# Editing a minibinder against Immunity protein 22

Target, Immunity protein 22 from Flavobacteriaceae (possibly one domain of it): MRTEKSHFWIGKFENESLYYNFIAEDDSRYELEDYDAIPVSKFAKSQGEIWIDHDFMESRFEKPTKDIKNQFNKYSYSNHWESELENRCSKLSESEFNTLIFISEDQIKNPKSIKETGITLEYLGVIEYEI

Starting binder, 94 residues: MQTFSIEELEELAKRLAKEAGISLDAKSKVGSLALIIALMLQRLVRRLNRQGDFDIDDIKLVDVELEGREAVIQFSYEGKNFMVSIFSKRPFLN

Modelled complex:
Amino acid sequence: MRTEKSHFWIGKFENESLYYNFIAEDDSRYELEDYDAIPVSKFAKSQGEIWIDHDFMESRFEKPTKDIKNQFNKYSYSNHWESELENRCSKLSESEFNTLIFISEDQIKNPKSIKETGITLEYLGVIEYEI
Amino acid sequence: MQTFSIEELEELAKRLAKEAGISLDAKSKVGSLALIIALMLQRLVRRLNRQGDFDIDDIKLVDVELEGREAVIQFSYEGKNFMVSIFSKRPFLN
Repeated sequence: MRTEKSHFWIGKFENESLYYNFIAEDDSRYELEDYDAIPVSKFAKSQGEIWIDHDFMESRFEKPTKDIKNQFNKYSYSNHWESELENRCSKLSESEFNTLIFISEDQIKNPKSIKETGITLEYLGVIEYEI
Repeated sequence: MQTFSIEELEELAKRLAKEAGISLDAKSKVGSLALIIALMLQRLVRRLNRQGDFDIDDIKLVDVELEGREAVIQFSYEGKNFMVSIFSKRPFLN
């Protein structure tokens, strides 16, 4: 039996364009000789990383809802982490979110909450779940 | 570690869509739907390789959602859900 540990953030992006620009990998970096010095995405940079493997990240821009449990039930292994996610979200003052991000624990050393113009991401900690 | 060519994954995508009753005739501005599924299968394969041995023939396609600039695909493997999403610079549908 195997488990996975992932970092989780819940948040709100003002619009889809801000979400895309924050999450998207910067393909132009592969055209430079020093591409390993340029963060792979703004999300990676926000977490103090030059590179994270986005293939082990799940995220989506969704319609805002107060119903956290039913909003995120399509994500990988969601039935194994959704109760813990809901518990951690219940401690936040915000009640409506349009973005969940999670990524394998080993991709980010010093995870952080983010608050910028049009972007709020609350770091919820590591959840360990059966896979 | 298992690796597959894009041609192998596209063939698999066509087979999985047929088994799921999902039409590949959707008109996409960013390429054929079969190729889109194949690229997302590539991501799923990388995740499964990290988790251990797997049988690619046991992967099932559950759902395909193309909305605006986002493609979200649901797969199933061993009764577990996998979500793979990709964000395009152009809308997927007209």

The binder's second helix faces an acidic stretch of the target, from Asp53 to Glu58. Its strands meet target Tyr20, Arg60 and the loop from Lys74 to Tyr77. All structures and binding effects here are inferred by computation, not observed in experiments.

Each mutant is made from the best binder so far, called the parent, and compared with it. Edited residues always belong to the binder.

## Val72Ile

Problem: Val72, on strand 2, rests against target Arg60. Will Val72Ile let the binder engage the target more strongly?

Solution: No, about as strongly, by prediction. Ile72 still meets target Arg60, while binder Glu70 loses its salt bridge and Ser85 its hydrogen bond. The extra carbon seems to offer little alone, and the parent stays.

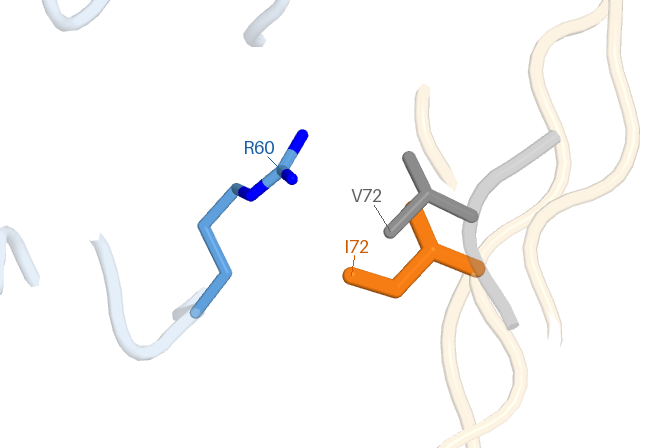
Val72Ile beside target Arg60, with the old side chain gray, the new one orange and target residues blue. Only one of the repeated predictions is pictured each time, with dashes for its possible hydrogen bonds; the text follows the consensus of the predictions, so the two can differ.

## Asn81Asp

Problem: Asn81, on strand 3, pairs backbone to backbone with target Tyr77. Is Asn81Asp affinity-enhancing, affinity-reducing or neutral?

Solution: Strongly affinity-reducing, by prediction, and the edit is dropped. No reliable bound arrangement emerges. Aspartate could make the same backbone bond, so its charge or the missing amide may be responsible.

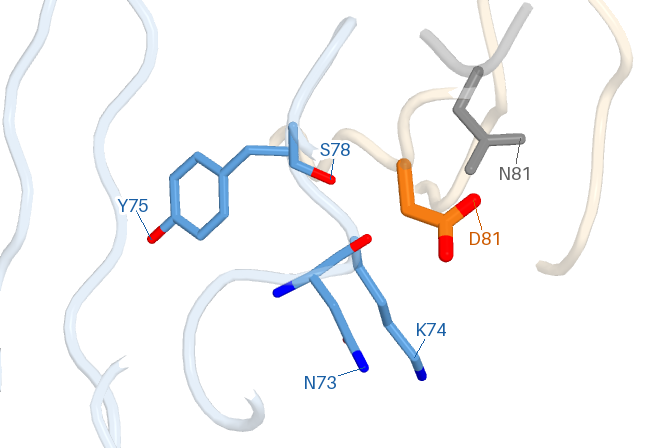
Asn81Asp laid onto the parent's pose, near target Asn73, Lys74, Tyr75 and Ser78.

## Glu70Gln and Val72Ile

Problem: On strand 2, Glu70 and Val72 both touch target Arg60, and Glu70 forms a salt bridge with it. What verdict describes the binding consequence of Glu70Gln with Val72Ile?

Solution: Improvement, as modelled, and this mutant becomes the parent. Both new residues touch target Arg60, whose lost salt bridge is replaced by one from binder Glu67. Binder Asn81 gains a bond to target Lys74's backbone, and binder Phe87 reaches target Ile23. Since Val72Ile alone is neutral, Gln70 probably contributes, by itself or together with Ile72.

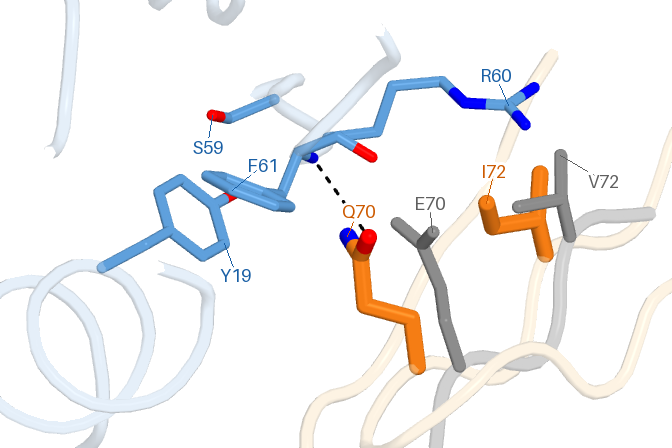
Glu70Gln and Val72Ile with target Tyr19, Ser59, Arg60 and Phe61.

## Gln51Phe

Problem: Gln51, on helix 2, hydrogen-bonds to target Tyr77, touches Ile131 and bonds through its backbone to Arg2. Is Gln51Phe a gain, a loss or a wash?

Solution: A predicted wash, so the parent stays. Phe51 keeps the backbone bond and lies against target Arg2, Glu4 and Ile131, which may offset the missing bond to Tyr77.

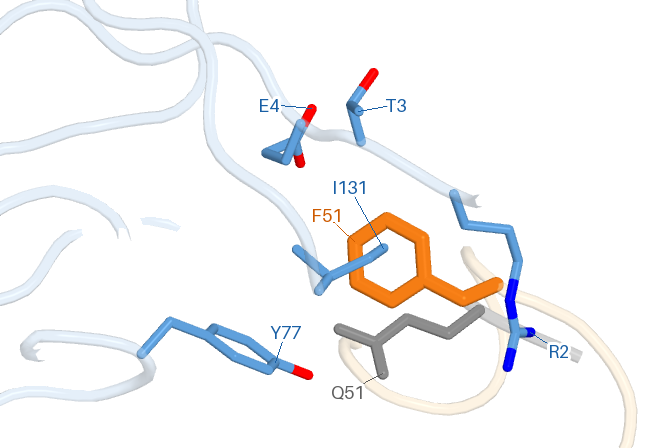
Gln51Phe with target Arg2, Glu4, Tyr77 and Ile131.

## Gln51Tyr

Problem: Gln51 still links target Arg2, Tyr77 and Ile131. Is Gln51Tyr likely to gain or lose affinity?

Solution: Likely neither; computed affinity holds, and Gln51 remains. Tyr51 keeps the backbone bond to target Arg2 and leans on Tyr77 and Ile131. Ring contact apparently serves about as well as the amide's hydrogen bond.

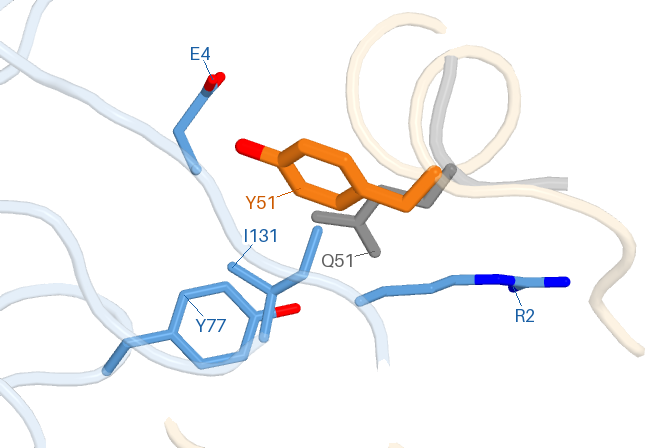
Gln51Tyr with target Arg2, Glu4, Tyr77 and Ile131.

## Phe82His

Problem: Phe82, on strand 3, sits against target Tyr77. True or false: Phe82His strengthens binding?

Solution: True, predicted binding improves, and His82 is carried forward. It still touches target Tyr77, while binder Glu67 and Asn81 lose their links to target Arg60 and Lys74. A smaller, more polar ring may suit this spot, but the contacts do not explain the gain.

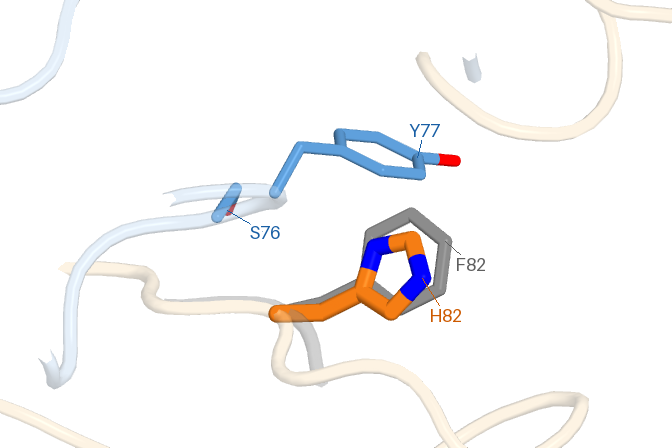
Phe82His beside target Ser76 and Tyr77.

## Arg90Glu

Problem: Arg90 lies in a loop and has no lasting contact with the target. Will Arg90Glu let the binder engage more strongly?

Solution: Yes, more strongly in the model, and the edit is kept. Glu90 has no lasting contact either. Binder Arg50 and Ser85 gain hydrogen bonds to target Ser104 and Ser59, and binder Gln70 switches from the target backbone at Ser59 to Phe61. Binder Ser88 and Lys89 lose contacts. Any benefit of the charge reversal appears indirect.

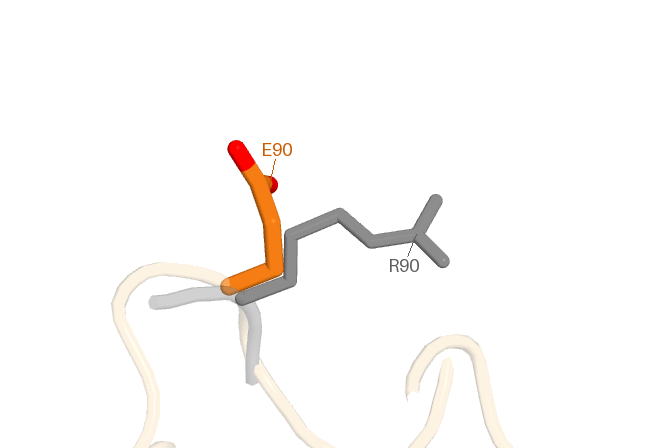
Arg90Glu, with no target residue close enough to draw.

## Ile73Ala

Problem: Ile73, on strand 2, makes no consistent contact with the target. Is Ile73Ala affinity-enhancing, affinity-reducing or neutral?

Solution: Affinity-enhancing, as computed, so Ala73 joins the parent. It too stays off the target. Binder Gln70 returns to target Ser59, binder Ser88 regains a backbone bond to target Tyr20, and binder Ser85 loses its bond. A smaller side chain might let the sheet settle differently, though the cause is unclear.

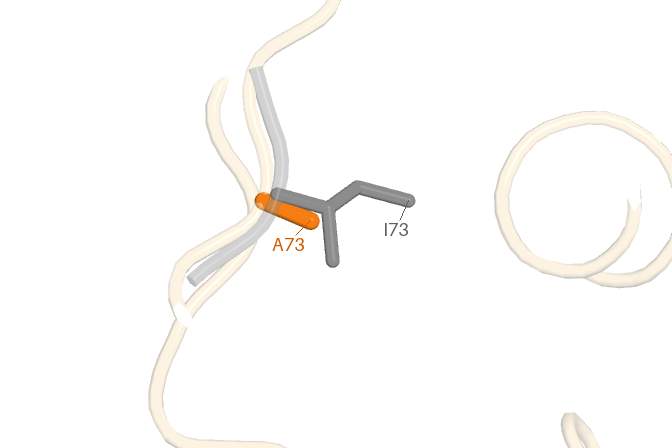
Ile73Ala, with no target residue near enough to show.

## Arg47Tyr

Problem: Arg47, on helix 2, bonds to the backbones of target Asp55 and Met57, lies against Phe56 and forms a salt bridge with Glu58. What does Arg47Tyr mean for binding?

Solution: Decline, by prediction, and Arg47 stays. Tyr47 touches target Phe56 and hydrogen-bonds to Glu4, but the salt bridge and backbone bonds disappear. Binder Gln51 also lets go of target Tyr77 and Ile131. Tyrosine probably cannot replace arginine's charge and multiple hydrogen-bond donors.

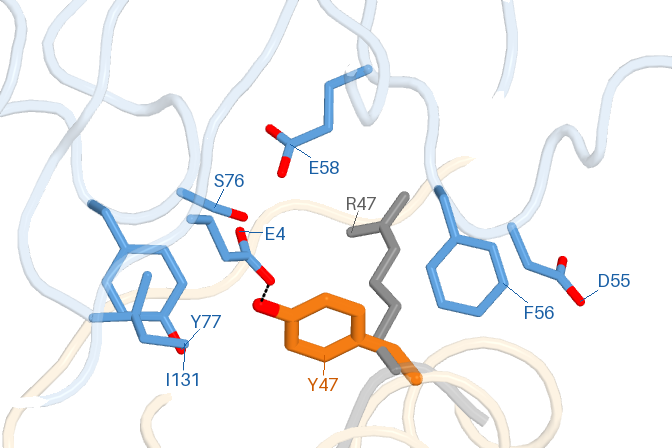
Arg47Tyr with target Glu4, Asp55, Phe56 and Glu58.

## Glu67Lys, Gln74Asn and Lys89Asn

Problem: Glu67 on strand 1 grazes target Glu16 and Arg60, Gln74 on strand 2 brushes target Lys74, and loop residue Lys89 rests on target Asp27. Are Glu67Lys, Gln74Asn and Lys89Asn together a gain, a loss or a wash?

Solution: A predicted gain, and all three are kept. Lys67 bonds through its backbone to target Tyr20 and also to the backbone of target Phe61. Asn74 and Asn89 only skim target Lys74 and Glu25. Binder Arg69 and Met83 gain contacts with target Asn21 and Arg60, while binder Arg50 and Ser88 each lose a hydrogen bond. The bonds around Lys67 plausibly help, but no edit is tested separately.

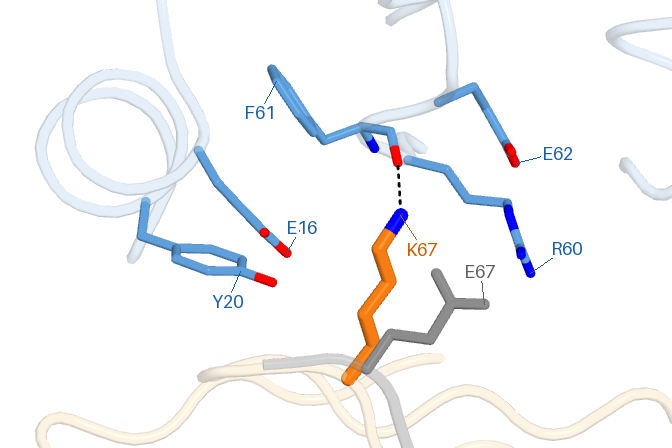
Glu67Lys with target Glu16, Tyr20, Arg60, Phe61 and Glu62.

## Phe87Ile

Problem: Phe87, on strand 3, nestles among target Tyr19, Tyr20, Ile23 and Ala24. Is Phe87Ile likely to gain or lose affinity?

Solution: Likely neither; affinity is expected to hold, and the parent stays. Ile87 keeps all those partners except Tyr19, and binder Asp63 gains a salt bridge with target Lys74. The hydrophobic patch seems to accept a branched chain as readily as a ring.

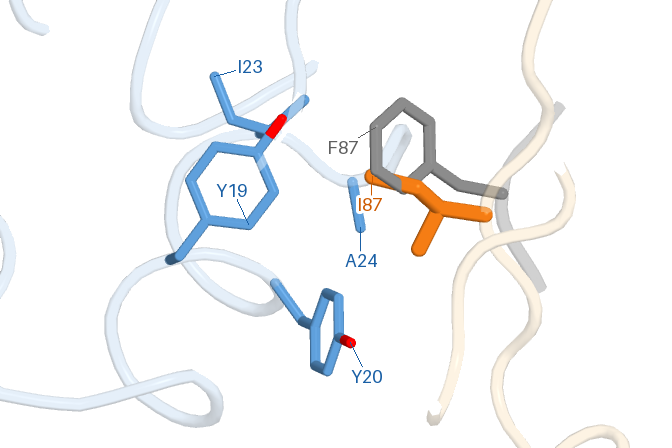
Phe87Ile with target Tyr19, Tyr20, Ile23 and Ala24.

## Gln51Trp

Problem: Gln51 hydrogen-bonds to target Arg2 and Tyr77 and touches Ile131. True or false: Gln51Trp strengthens binding?

Solution: False; modelled binding is essentially unchanged, and the edit is not kept. Trp51 retains the backbone bond and covers all three residues. Binder Arg47 loses some contact with target Met57 and Glu58, perhaps cancelling any benefit of the larger ring.

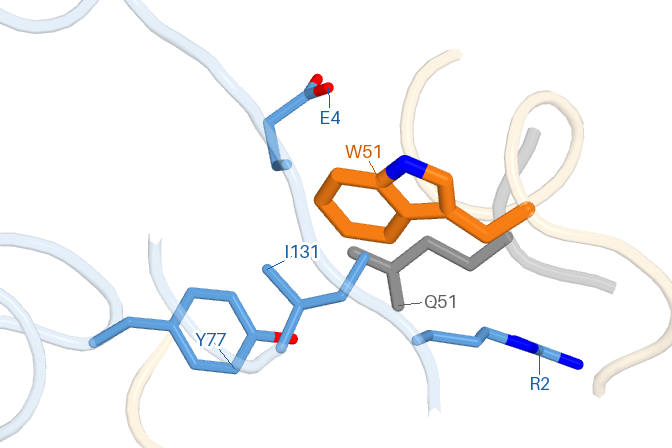
Gln51Trp with target Arg2, Glu4, Tyr77 and Ile131.

## Arg43Leu, Arg50Ala and Glu65Lys

Problem: On helix 2, Arg43 forms salt bridges with target Glu25 and Asp55, and Arg50 with target Asp106. Glu65, on strand 1, pairs with target Arg60. Will Arg43Leu, Arg50Ala and Glu65Lys let the binder engage more strongly?

Solution: No, far less strongly, by prediction, and the parent stays. The mutant cannot be placed reliably on the target. Removing two positive charges from acidic partners while putting lysine near target Arg60 probably spoils the charge match, though each edit's share is unknown.

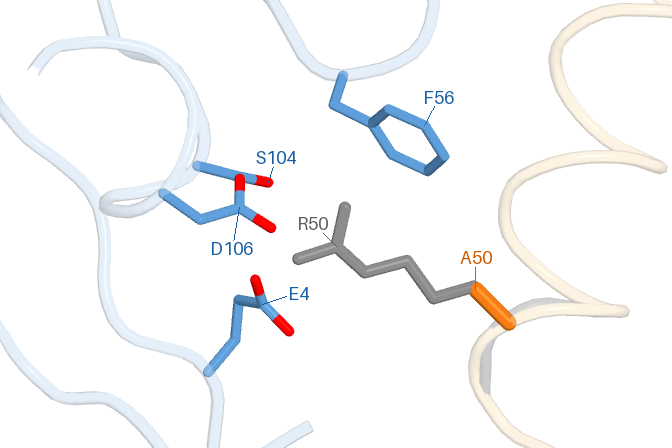
Arg50Ala laid onto the parent's pose, near target Glu4, Phe56, Ser104 and Asp106.

## Arg47Tyr in the current parent

Problem: With Lys67, Asn74 and Asn89 now in the binder, Arg47 still contacts target Asp55 through Glu58. Is Arg47Tyr affinity-enhancing, affinity-reducing or neutral here?

Solution: Affinity-reducing again, as modelled, so Arg47 remains. Tyr47 once more meets target Glu4 and Phe56, and binder Gln51 loses its bond to target Tyr77. The same result in two parents suggests that arginine's polar network matters.

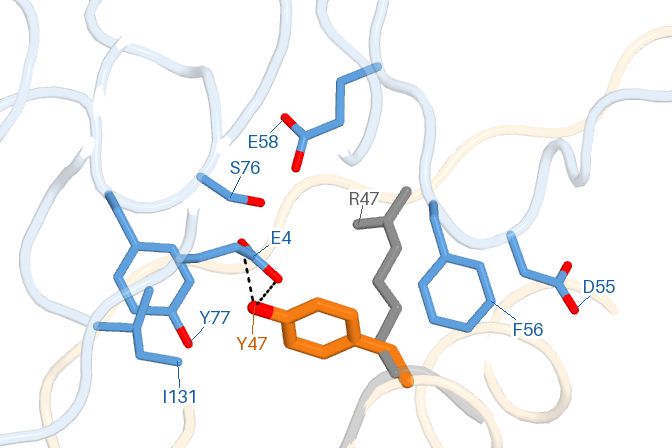
Arg47Tyr among target Glu4, Asp55, Phe56, Glu58 and Tyr77.

## Gln51Met

Problem: Gln51 retains its bonds to target Arg2 and Tyr77 and its contact with Ile131. What verdict describes the effect of Gln51Met on binding?

Solution: None, as computed, and the parent stays. Met51 touches only target Ile131, which suggests that both hydrogen bonds are dispensable.

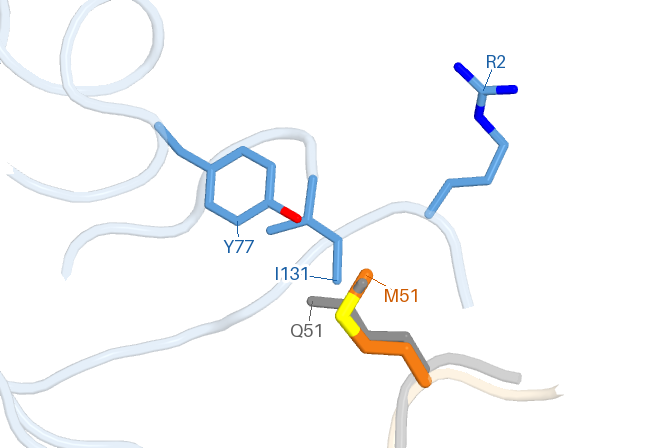
Gln51Met with target Arg2, Tyr77 and Ile131.

## Arg50Val

Problem: Arg50 lies against target Phe56 and pairs with Asp106. Is Arg50Val a gain, a loss or a wash?

Solution: A wash in the prediction, and Arg50 stays. Val50 keeps the contact with target Phe56 without the salt bridge, so that charge pair seems to add little. This hints that the earlier triple mutant with Arg50Ala suffers from its other edits, although alanine is smaller than valine.

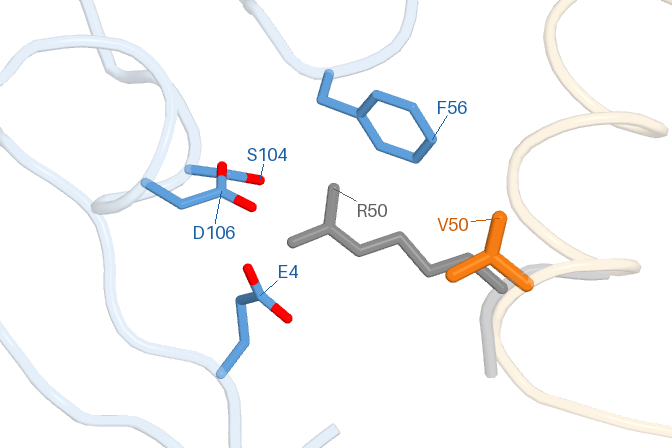
Arg50Val with target Glu4, Phe56, Ser104 and Asp106.

## Arg46Met, Lys67Arg and Gln70Arg

Problem: Arg46, on helix 2, forms salt bridges with target Asp53 and Asp55. Binder Lys67 bonds to target Tyr20 and Phe61, and binder Gln70 to target Ser59. Are Arg46Met, Lys67Arg and Gln70Arg together likely to gain or lose affinity?

Solution: Likely to lose a great deal, by prediction, and none is kept. Met46 only grazes target Asp55 and Phe56. Arg67 trades its hydrogen bonds for a salt bridge with target Glu16, Arg70 keeps the bond to target Ser59, and binder Arg69 and Ile72 lose contacts. Losing the two aspartate bridges is a plausible cause, but the edits cannot be separated.

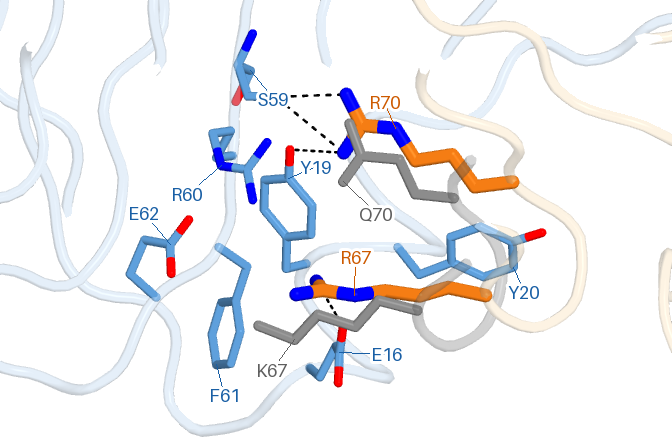
Gln70Arg and Lys67Arg with target Glu16, Tyr20, Ser59, Arg60 and Phe61.

## Gln70Leu

Problem: Gln70 hydrogen-bonds to the backbone of target Ser59. True or false: Gln70Leu strengthens binding?

Solution: False; predicted binding gets far weaker, and Gln70 stays. Leu70 rests on target Tyr20 instead. Its side chain cannot hydrogen-bond, which may leave a backbone group on the target's strand without a partner.

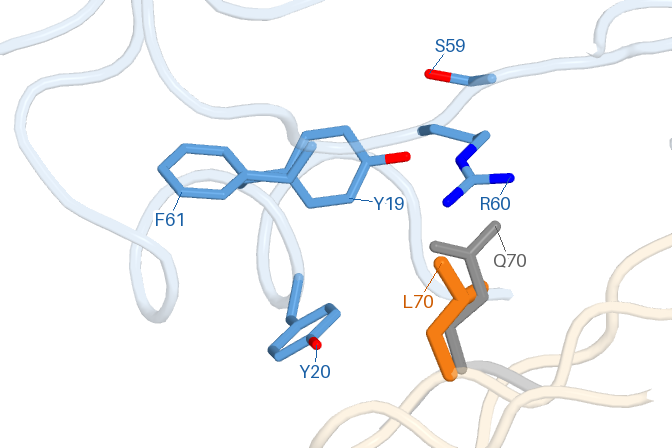
Gln70Leu with target Tyr19, Tyr20, Ser59, Arg60 and Phe61.

## Asn74Tyr

Problem: Asn74 makes only glancing contact with target Lys74. Will Asn74Tyr let the binder engage more strongly?

Solution: No, about as strongly in the model, so the parent stays. Tyr74 lies along target Lys74 and hydrogen-bonds to Arg60. Binder Lys80 and Asn81 lose their bonds to the target backbone, which may balance those additions.

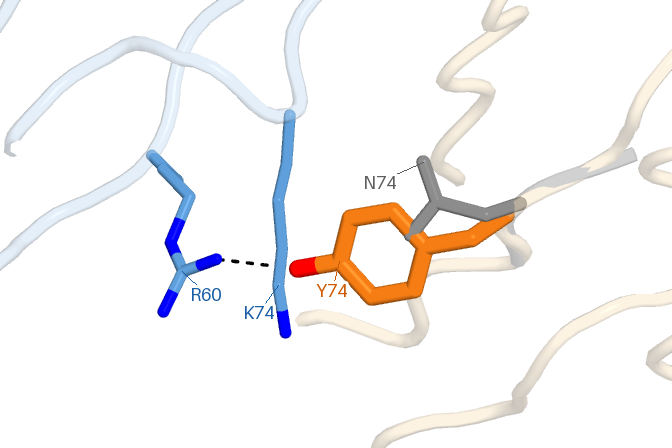
Asn74Tyr with target Arg60 and Lys74.

## The best design

The best design carries Glu67Lys, Glu70Gln, Val72Ile, Ile73Ala, Gln74Asn, Phe82His, Lys89Asn and Arg90Glu. It is predicted to bind far better than the start, with a confidently modelled interface.

Final binder: MQTFSIEELEELAKRLAKEAGISLDAKSKVGSLALIIALMLQRLVRRLNRQGDFDIDDIKLVDVELKGRQAIANFSYEGKNHMVSIFSNEPFLN

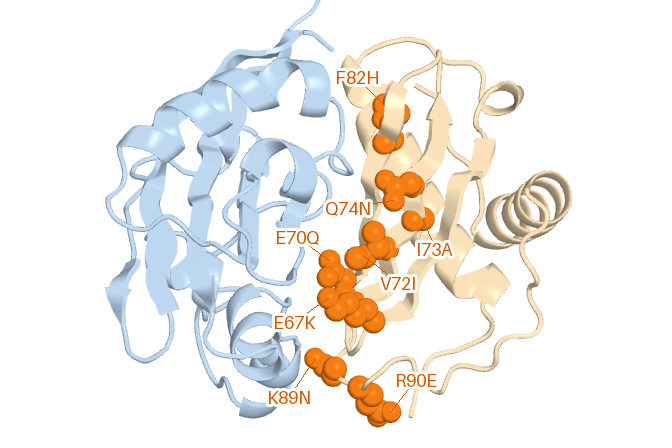
The final complex, with the target pale blue, the binder pale orange and side chains that differ from the start as orange spheres.

## What this target wants

The predictions favor positive charge on helix 2. Binder Arg43, Arg46 and Arg47 pair with target Glu25, Asp53, Asp55 and Glu58. The case is clearest for Arg47, since the other two are changed only in combination.

Along the binder's strands, they favor a neutral hydrogen-bonding glutamine at 70 facing target Ser59, asparagine at 81 and histidine at 82 against target Tyr77. Position 87 does equally well with phenylalanine or isoleucine on the patch around target Tyr20. Binder Glu65, Lys67, Lys80 and Met83 also carry contacts, though none is tested alone. Away from the interface, Ala73 and Glu90 are favored for unclear reasons.

Binder position 50 tolerates valine, and larger side chains at 51 or 74 bring no predicted gain. The predictions argue against tyrosine at 47, leucine at 70, aspartate at 81, and combinations that strip Arg43 or Arg46 from their acidic partners.